The target is the PTS system mannose-specific EIIAB component from bacteria.

Target sequence: MRQYIIASHAHFATGIKESVELLSGARDNVHDLSMFVDDRMDVAEEAQKLLAGMSADDDVVVCTDLFGGSVNNEFTKIVQTRPRTYLVTNMNLPLLIQLLFSDESAPVEETIRAIVAADDTRVKFVNDLLVDGDEEEEF

Starting minibinder sequence: GLEEFKKRVMRVVRKALEVQGLGEHFKEFEKVIRAAKNVKELKRELKEALEEFEEREGTEEAERVVFVARLVVGRLIREEENQ

Predicted structure:
Amino acid sequence: MRQYIIASHAHFATGIKESVELLSGARDNVHDLSMFVDDRMDVAEEAQKLLAGMSADDDVVVCTDLFGGSVNNEFTKIVQTRPRTYLVTNMNLPLLIQLLFSDESAPVEETIRAIVAADDTRVKFVNDLLVDGDEEEEF
Amino acid sequence: GLEEFKKRVMRVVRKALEVQGLGEHFKEFEKVIRAAKNVKELKRELKEALEEFEEREGTEEAERVVFVARLVVGRLIREEENQ
């Protein structure tokens, strides 16, 4: 089964989970972890609580807020030792939408690589896009 | 191939509609997707169908369907075009 952990400094994870649920529906396999609020001060401890509720046969996709931040660093340690666990960072709403609408029967690593590489998940400076104009057949 | 690509597109459109309680509209999109002879035609016809759907419905739910479909199917189309 596929599992998703959305983890952040403060309430960003809870907030972005709420945003993506508006588009994808609420799912029992999507978990938020908002650190350094509500007495959740130890990232490793809180991560292990979530992971303890998951099967060893699950593919676990973790999305964190900041590359190199403390939340990301603890999950980086986890993916080095826990099989079937994958970590994406610098998350945004387009990334989460692409993941939650992905074909879960496809290989998880290939799916993540395709989504991360796509321009669709990149931050855009819209002012630059106005100069180039559109092609008539853009989707 | 084209038929497998169509199945991927239909899965996304169906899910986007169902999440918003609009699953009854899937057959009109299924018809458009199945009729397409190639990726270029699918791209054009589905985009038009989504725009007409959004305008016709005029609801936030329809807008969300169209946004998700354009984001997710758009990526699938671009990947297919670059093969």

Nothing here was measured: all structures and effects on binding are computed predictions.

The first variant changes the binder by Lys40→Asn/Lys47→Glu. Lys40 makes no lasting contact, while Lys47 lies against the target's terminal Phe139. Predicted binding is essentially unaffected, so the starting design stays. Glu47 touches target Glu138 and Phe139. The binder's Lys43 loses its hydrogen bond to the backbone of target Glu137, but its Arg70 gains a salt bridge to that residue, which may compensate.

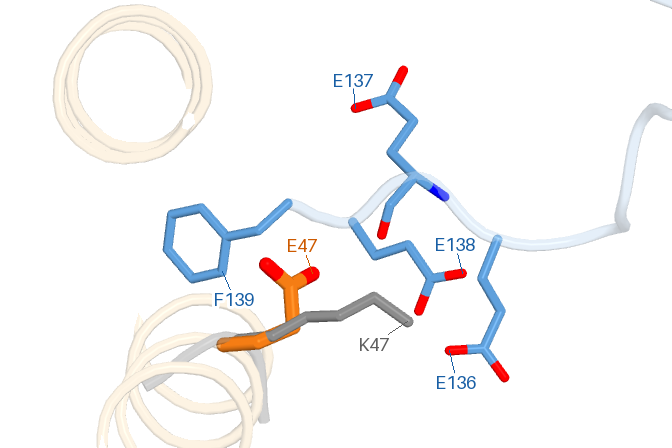
Lys47→Glu beside target Glu136 to Phe139, with the old side chain gray, the new one orange and target residues blue. Throughout, dashed lines are the polar contacts of just the one model drawn; the text follows the consensus of the predictions, so the two can differ.

Next comes Ala16→Arg/Leu71→Lys. Ala16 grazes target Phe101, and Leu71, on helix 4, rests on target Pro94, Ile97 and Asp120. Predicted binding worsens, and the pair is dropped. Arg16 meets Phe101 and hydrogen-bonds to target Ser24, but Lys71 keeps only a backbone hydrogen bond to target Gln98. A charged side chain probably covers this largely nonpolar patch less well than leucine.

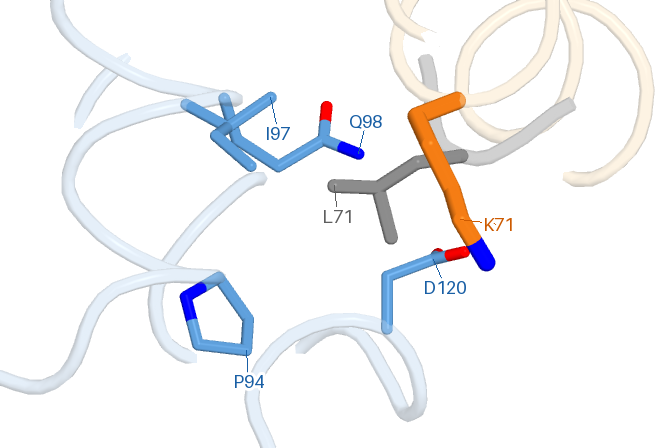
Leu71→Lys with target Pro94, Ile97, Gln98 and Asp120.

In Lys43→Glu/Arg64→Asp/Arg70→Thr/Val73→Trp, the old Arg64 lies on target Leu22 and Leu23, and the other residues all touch target Phe139. If these changes are applied, binding is expected to fall sharply, so none is kept. The binder cannot be placed reliably. Repulsion between Glu43 and the target's acidic tail, or crowding by Trp73, could contribute.

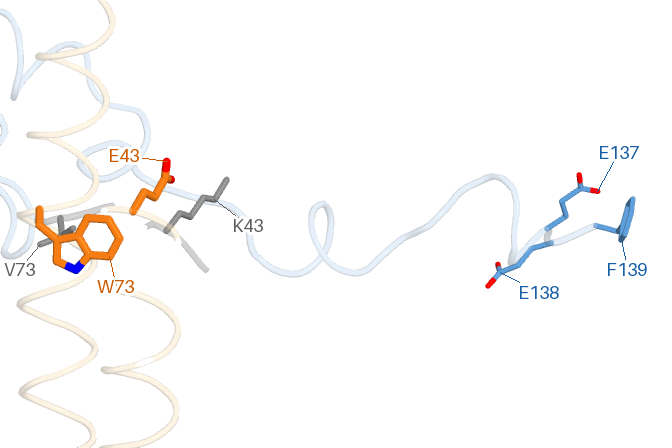
Lys43→Glu/Val73→Trp with target Glu137, Glu138 and Phe139.

Ala16→Leu/Val72→Ile enlarges two binder residues at target Phe101, which Ala16 brushes and Val72 presses against. In the model, this variant seems to bind less strongly than the best design so far and is set aside. Both new residues touch Phe101, and Ile72 also reaches target Ile97 and Gln98. However, the binder's Phe67, Val68 and Leu71 lose contacts, suggesting that the extra bulk displaces its neighbors.

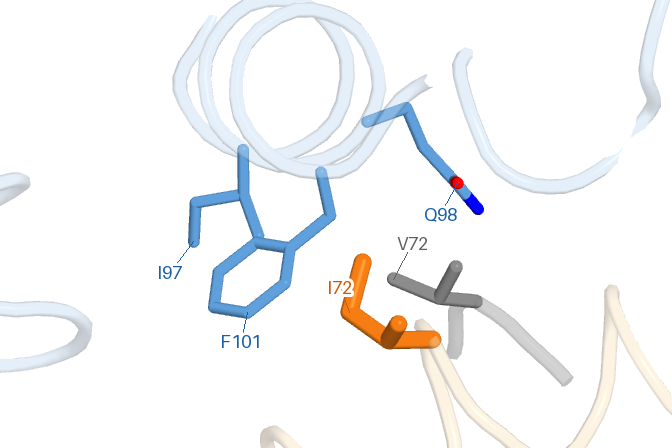
Val72→Ile with target Ile97, Gln98 and Phe101.

Here Val19→Ser/Gln20→Ile/Lys43→His/Val72→Gln is examined. Val19 touches target Ser24 and Gly25, Gln20 and Lys43 hydrogen-bond to the target backbone at Leu22 and Glu137 respectively, and Val72 meets target Phe101. Predicted binding is greatly diminished, and the variant is discarded. No dependable complex emerges, but removing hydrogen-bonding side chains while putting a polar group against Phe101 is plausibly costly.

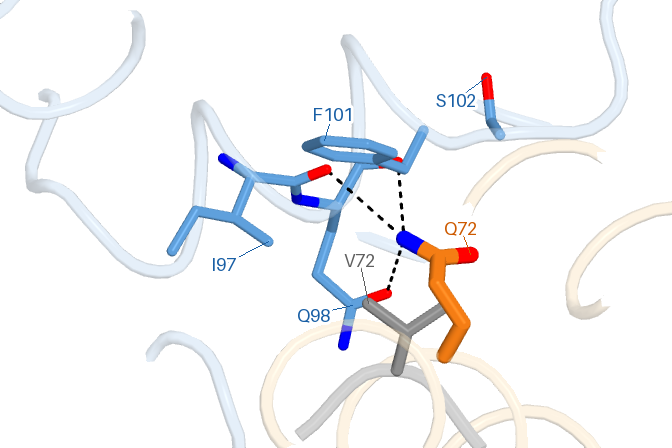
Val72→Gln with target Ile97, Gln98, Phe101 and Ser102.

Consider Val19→Ala/Val39→Pro/Lys43→Arg/Arg70→Tyr. Val19 sits on target Ser24 and Gly25, Val39 has no stable contact, and Lys43 and Arg70 meet the target's tail. Predicted binding holds, so the starting design remains. Ala19 still touches Ser24, Arg43 and Tyr70 both lie against target Phe139, and the binder's Phe67 picks up target Ile97. The replacements apparently preserve enough of the original packing.

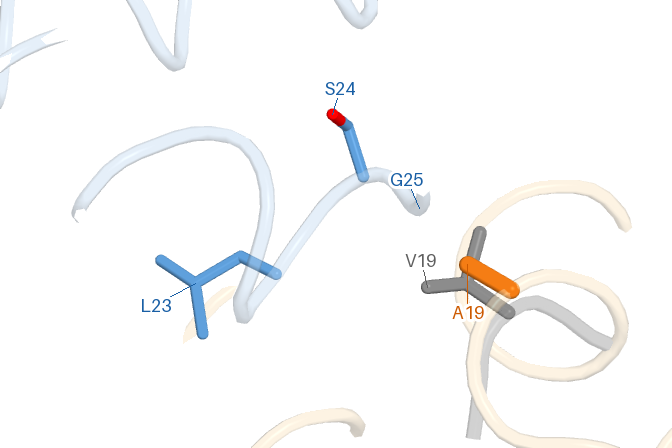
Val19→Ala with target Leu23, Ser24 and Gly25.

Arg70→Thr/Ile77→Gln alters two helix 4 residues that flank target Phe139. With this pair applied, computed binding goes down, and it is not kept. Thr70 still contacts Phe139, but Gln77 hardly does, and the binder's Lys43 loses its hydrogen bond to target Glu137. A looser, more polar pocket around the aromatic ring is a likely cause.

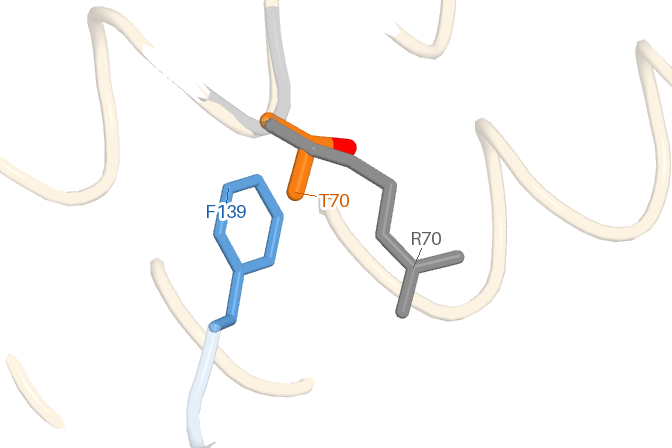
Arg70→Thr with target Phe139.

Also on helix 4 is Phe67→Ile/Ala69→Val. Phe67 leans on target Leu23, and Ala69 just reaches target Phe139. This variant appears to bind more strongly in the model and becomes the best design so far. Ile67 has no persistent target contact, Val69 remains marginal, and the binder's Ala16 settles against target Phe101. These contacts do not readily explain the gain, which might come from how the binder's own helices fit together.

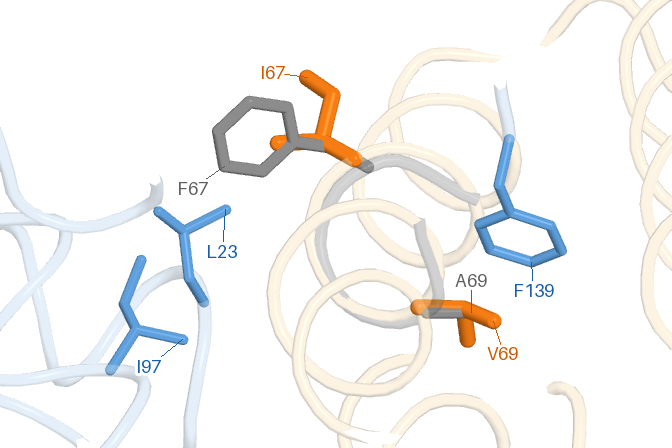
Phe67→Ile/Ala69→Val with target Leu23, Ile97 and Phe139.

On that design, Arg8→Asn/Lys15→Gln/Val19→Ala/Lys43→Arg is examined. Arg8 has no regular partner, and Lys15 touches target Phe101 while lying close to the positive target Arg27. Val19 meets target Ser24 and Gly25, and Lys43 holds the target's tail. Predicted binding is enhanced, and all four changes are carried forward.

Gln15 keeps the Phe101 contact without the like charge, so relief of repulsion is a plausible reason, though it is not tested alone. Asn8 skims target Asp103, Ala19 retains Ser24, and Arg43 holds target Glu137 and Phe139. The binder's Arg11 also gains a hydrogen bond to the backbone of target Ser102.

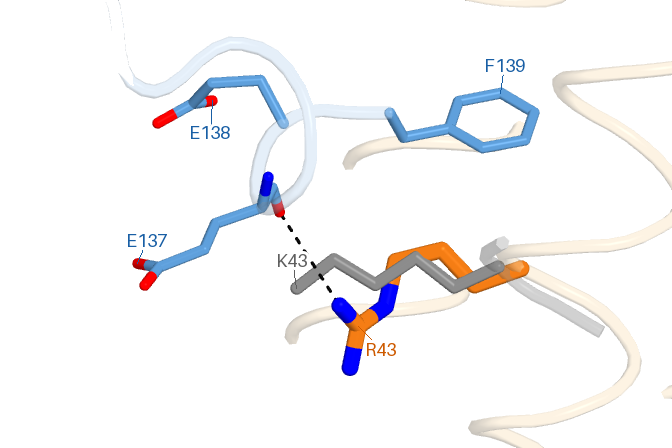
Lys43→Arg with target Glu137, Glu138 and Phe139.

Arg43→Lys/Val69→Ala restores two starting residues. Arg43 hydrogen-bonds to the backbone of target Glu137 and touches target Phe139, which Val69 only grazes. Modelled binding holds, leaving Arg43 and Val69 in place. Lys43 makes the same hydrogen bond, and Ala69 is as peripheral as valine. This suggests that the earlier gains owe more to Ile67 and to the helix 1 changes at positions 8, 15 and 19.

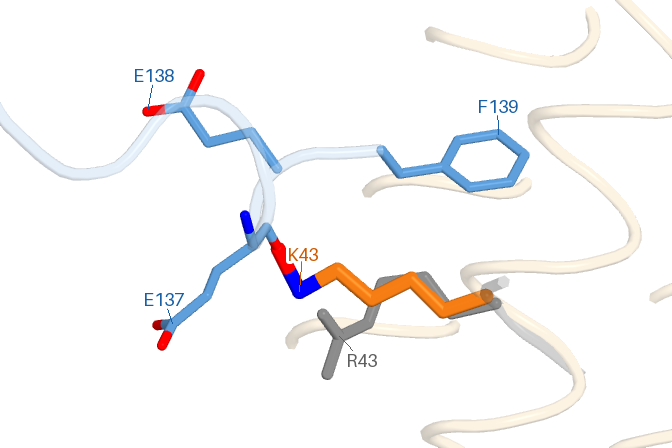
Arg43→Lys with target Glu137, Glu138 and Phe139.

Now take Gln20→Ile/Arg64→Trp/Gly74→Lys/Arg75→Gly. Gln20 bonds to the backbone of target Leu22, Arg64 covers target Leu22 and Leu23, and Gly74 brushes target Phe139. Arg75 hydrogen-bonds to target Gln98 and lies along target Ile115 and Ala118. With these changes, binding is predicted to drop steeply, and the variant is rejected.

Trp64 keeps both leucine contacts and Lys74 forms a salt bridge with target Asp120. However, Ile20 loses the hydrogen bond, Gly75 has no lasting contact, and the binder's Leu71 loses its backbone bond to Gln98. The new ion pair apparently cannot offset such losses.

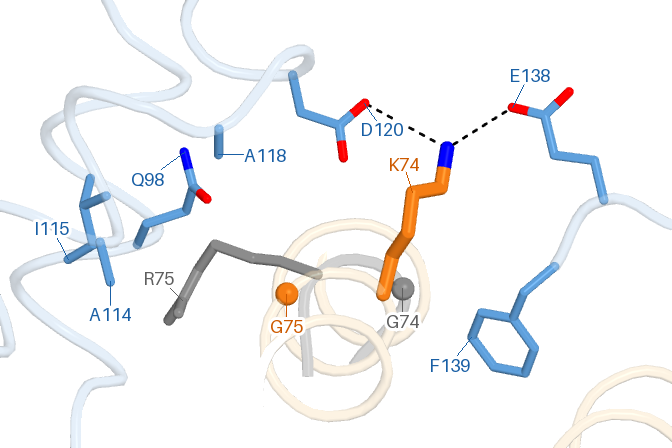
Arg75→Gly/Gly74→Lys with target residues including Gln98, Ile115, Ala118 and Asp120.

Gln20→Leu/Val68→Phe replaces the amide that bonds to target Leu22 and a valine lying against target Leu23 and Phe101. The modelled variant seems to bind far less strongly than the best design so far and is dropped. Leu20 scarcely reaches the target, while Phe68 leaves Leu23 and touches target Ser24, Ile97 and Phe101. The lost hydrogen bond and an oversized ring may both matter.

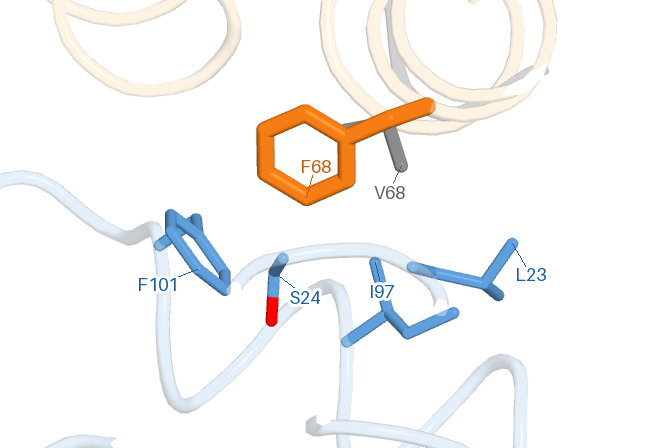
Val68→Phe with target Leu23, Ser24, Ile97 and Phe101.

Here the changes are Arg11→Tyr/Glu79→Met. Arg11 hydrogen-bonds to the backbone of target Phe101 and Ser102 and touches target Asp103, while Glu79 skims target Ala114. Predicted binding is diminished, so neither is kept. Met79 sits more firmly on Ala114, but Tyr11 makes only glancing contact. Tyrosine probably cannot replace arginine's spread of hydrogen-bond donors.

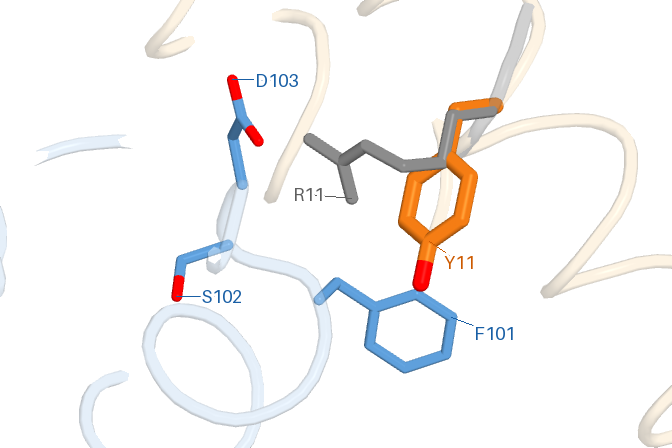
Arg11→Tyr with target Phe101, Ser102 and Asp103.

In Gln20→Met/Arg64→Phe, the old glutamine bonds to target Leu22 and the arginine lies across target Leu22 and Leu23. Computed binding worsens, and the pair is set aside. Met20 touches Leu23 and Phe64 touches both leucines, but the hydrogen bond is gone. Nonpolar contact alone seems an inadequate substitute here.

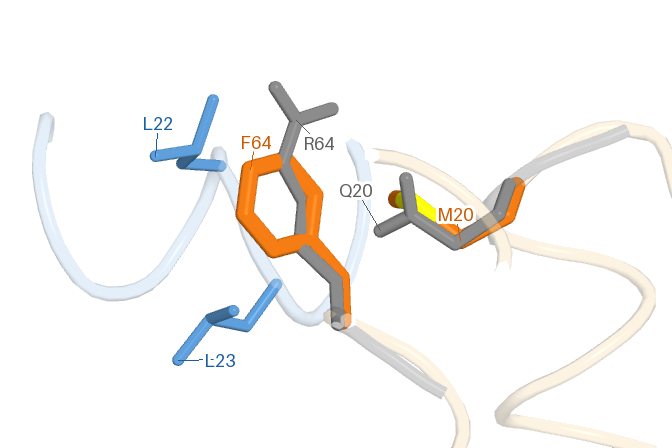
Arg64→Phe/Gln20→Met with target Leu22 and Leu23.

Gln15→Phe/Arg64→Trp puts aromatic rings where Gln15 meets target Phe101 and Arg64 meets target Leu22 and Leu23. If it is applied, binding is expected to go down markedly, so it is not adopted. Those contacts survive, Phe15 adds target Arg27, and the binder's Gln20 gains a bond to the Leu23 backbone. The contacts leave this loss unexplained.

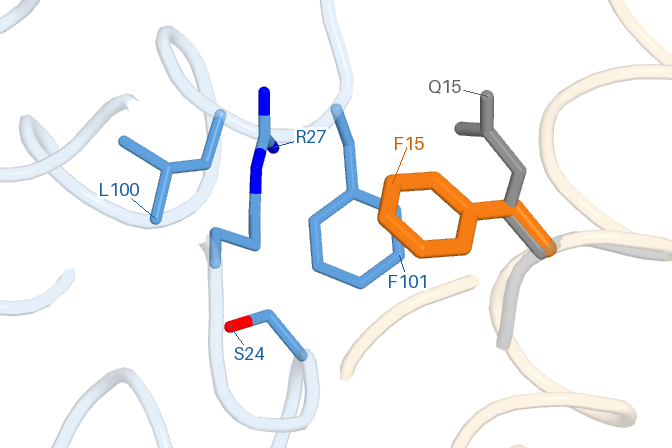
Gln15→Phe with target Ser24, Arg27, Leu100 and Phe101.

The next variant is Ala19→Ile/Glu30→Gln/Glu57→Gln/Arg70→Lys. Ala19 touches target Ser24, Arg70 touches target Phe139, and neither glutamate has a steady target partner. In the model it appears to bind less strongly than the best design so far and is discarded. Ile19 adds target Phe101 and Lys70 retains Phe139, but the binder's Arg11, Arg43 and Lys47 lose hydrogen bonds to the target backbone. The binder may sit a little differently as a whole.

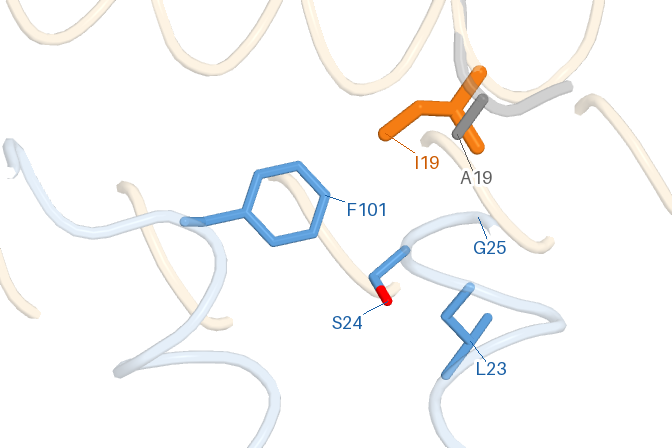
Ala19→Ile with target Leu23, Ser24, Gly25 and Phe101.

Here Ala16→Pro/Arg43→Gly/Leu46→Val/Gly74→Gln is examined. Ala16 grazes target Phe101, Arg43 and Leu46 hold the target's tail, and Gly74 lightly touches target Phe139. Predicted binding is greatly diminished, and the changes are dropped. Pro16 meets Phe101, Val46 and Gln74 meet Phe139, and Gln74 bonds to target Asp120, but binder positions 43 and 47 lose their hydrogen bonds to the tail. Proline and glycine may also destabilize their helices.

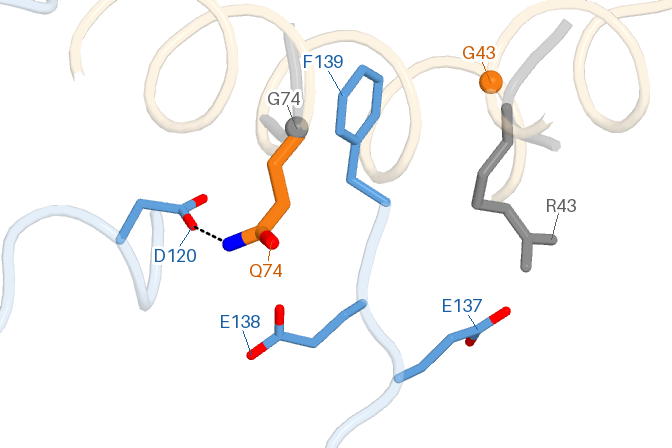
Arg43→Gly/Gly74→Gln with target Asp120, Glu137, Glu138 and Phe139.

Val12→Tyr/Val68→Leu enlarges Val12, which just reaches target Phe101, and Val68, which lies on target Leu23 and Phe101. Predicted binding worsens severely, and the pair is rejected. The model finds no trustworthy arrangement of the complex, so crowding around Phe101 is only a possible explanation.

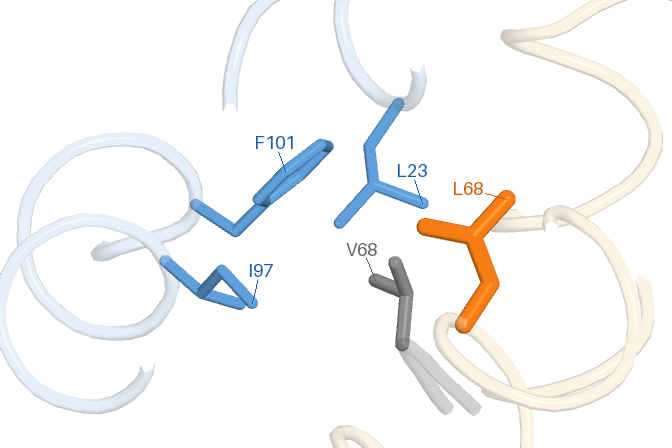
Val68→Leu with target Leu23, Ile97 and Phe101.

The best design overall carries Arg8→Asn/Lys15→Gln/Val19→Ala/Lys43→Arg/Phe67→Ile/Ala69→Val. It is predicted to bind far better than the starting design, with moderate confidence in its modelled interface.

Final sequence: GLEEFKKNVMRVVRQALEAQGLGEHFKEFEKVIRAAKNVKELRRELKEALEEFEEREGTEEAERVVIVVRLVVGRLIREEENQ

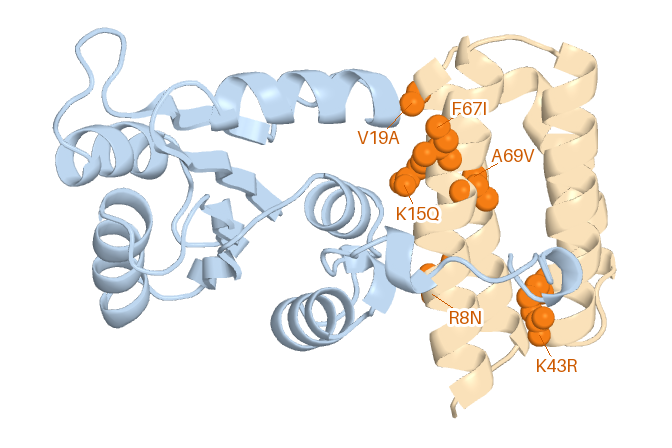
The final complex, with the target pale blue, the binder pale orange and side chains that differ from the start as orange spheres.

Because changes always come in groups, preferences at single positions are inferences. On the target's nonpolar surface of Leu23, Pro94, Ile97 and Phe101, the predictions favor modest aliphatic side chains: the binder's Val68, Leu71 and Val72, with isoleucine rather than phenylalanine at neighboring position 67. For target Phe139 they favor a pocket of binder Leu46, Leu50, Val73 and Ile77, edged by Arg70 and Lys47, with lysine or arginine at position 43 bonding to the tail's backbone.

Around these patches, the predictions favor keeping the binder's Arg11 and Gln20 on the target backbone, its Arg64 over target Leu22 and Leu23, and its Arg75 on target Gln98. The binder's Arg78, never varied, pairs with target Asp120. Neutral glutamine appears to suit binder position 15 near target Arg27, and small residues suit positions 16 and 19. The predictions argue against extra bulk at binder positions 68 and 72, charge at 71, aromatic rings at 64, glycine in place of contacting side chains, and trading hydrogen bonds for additional nonpolar contact.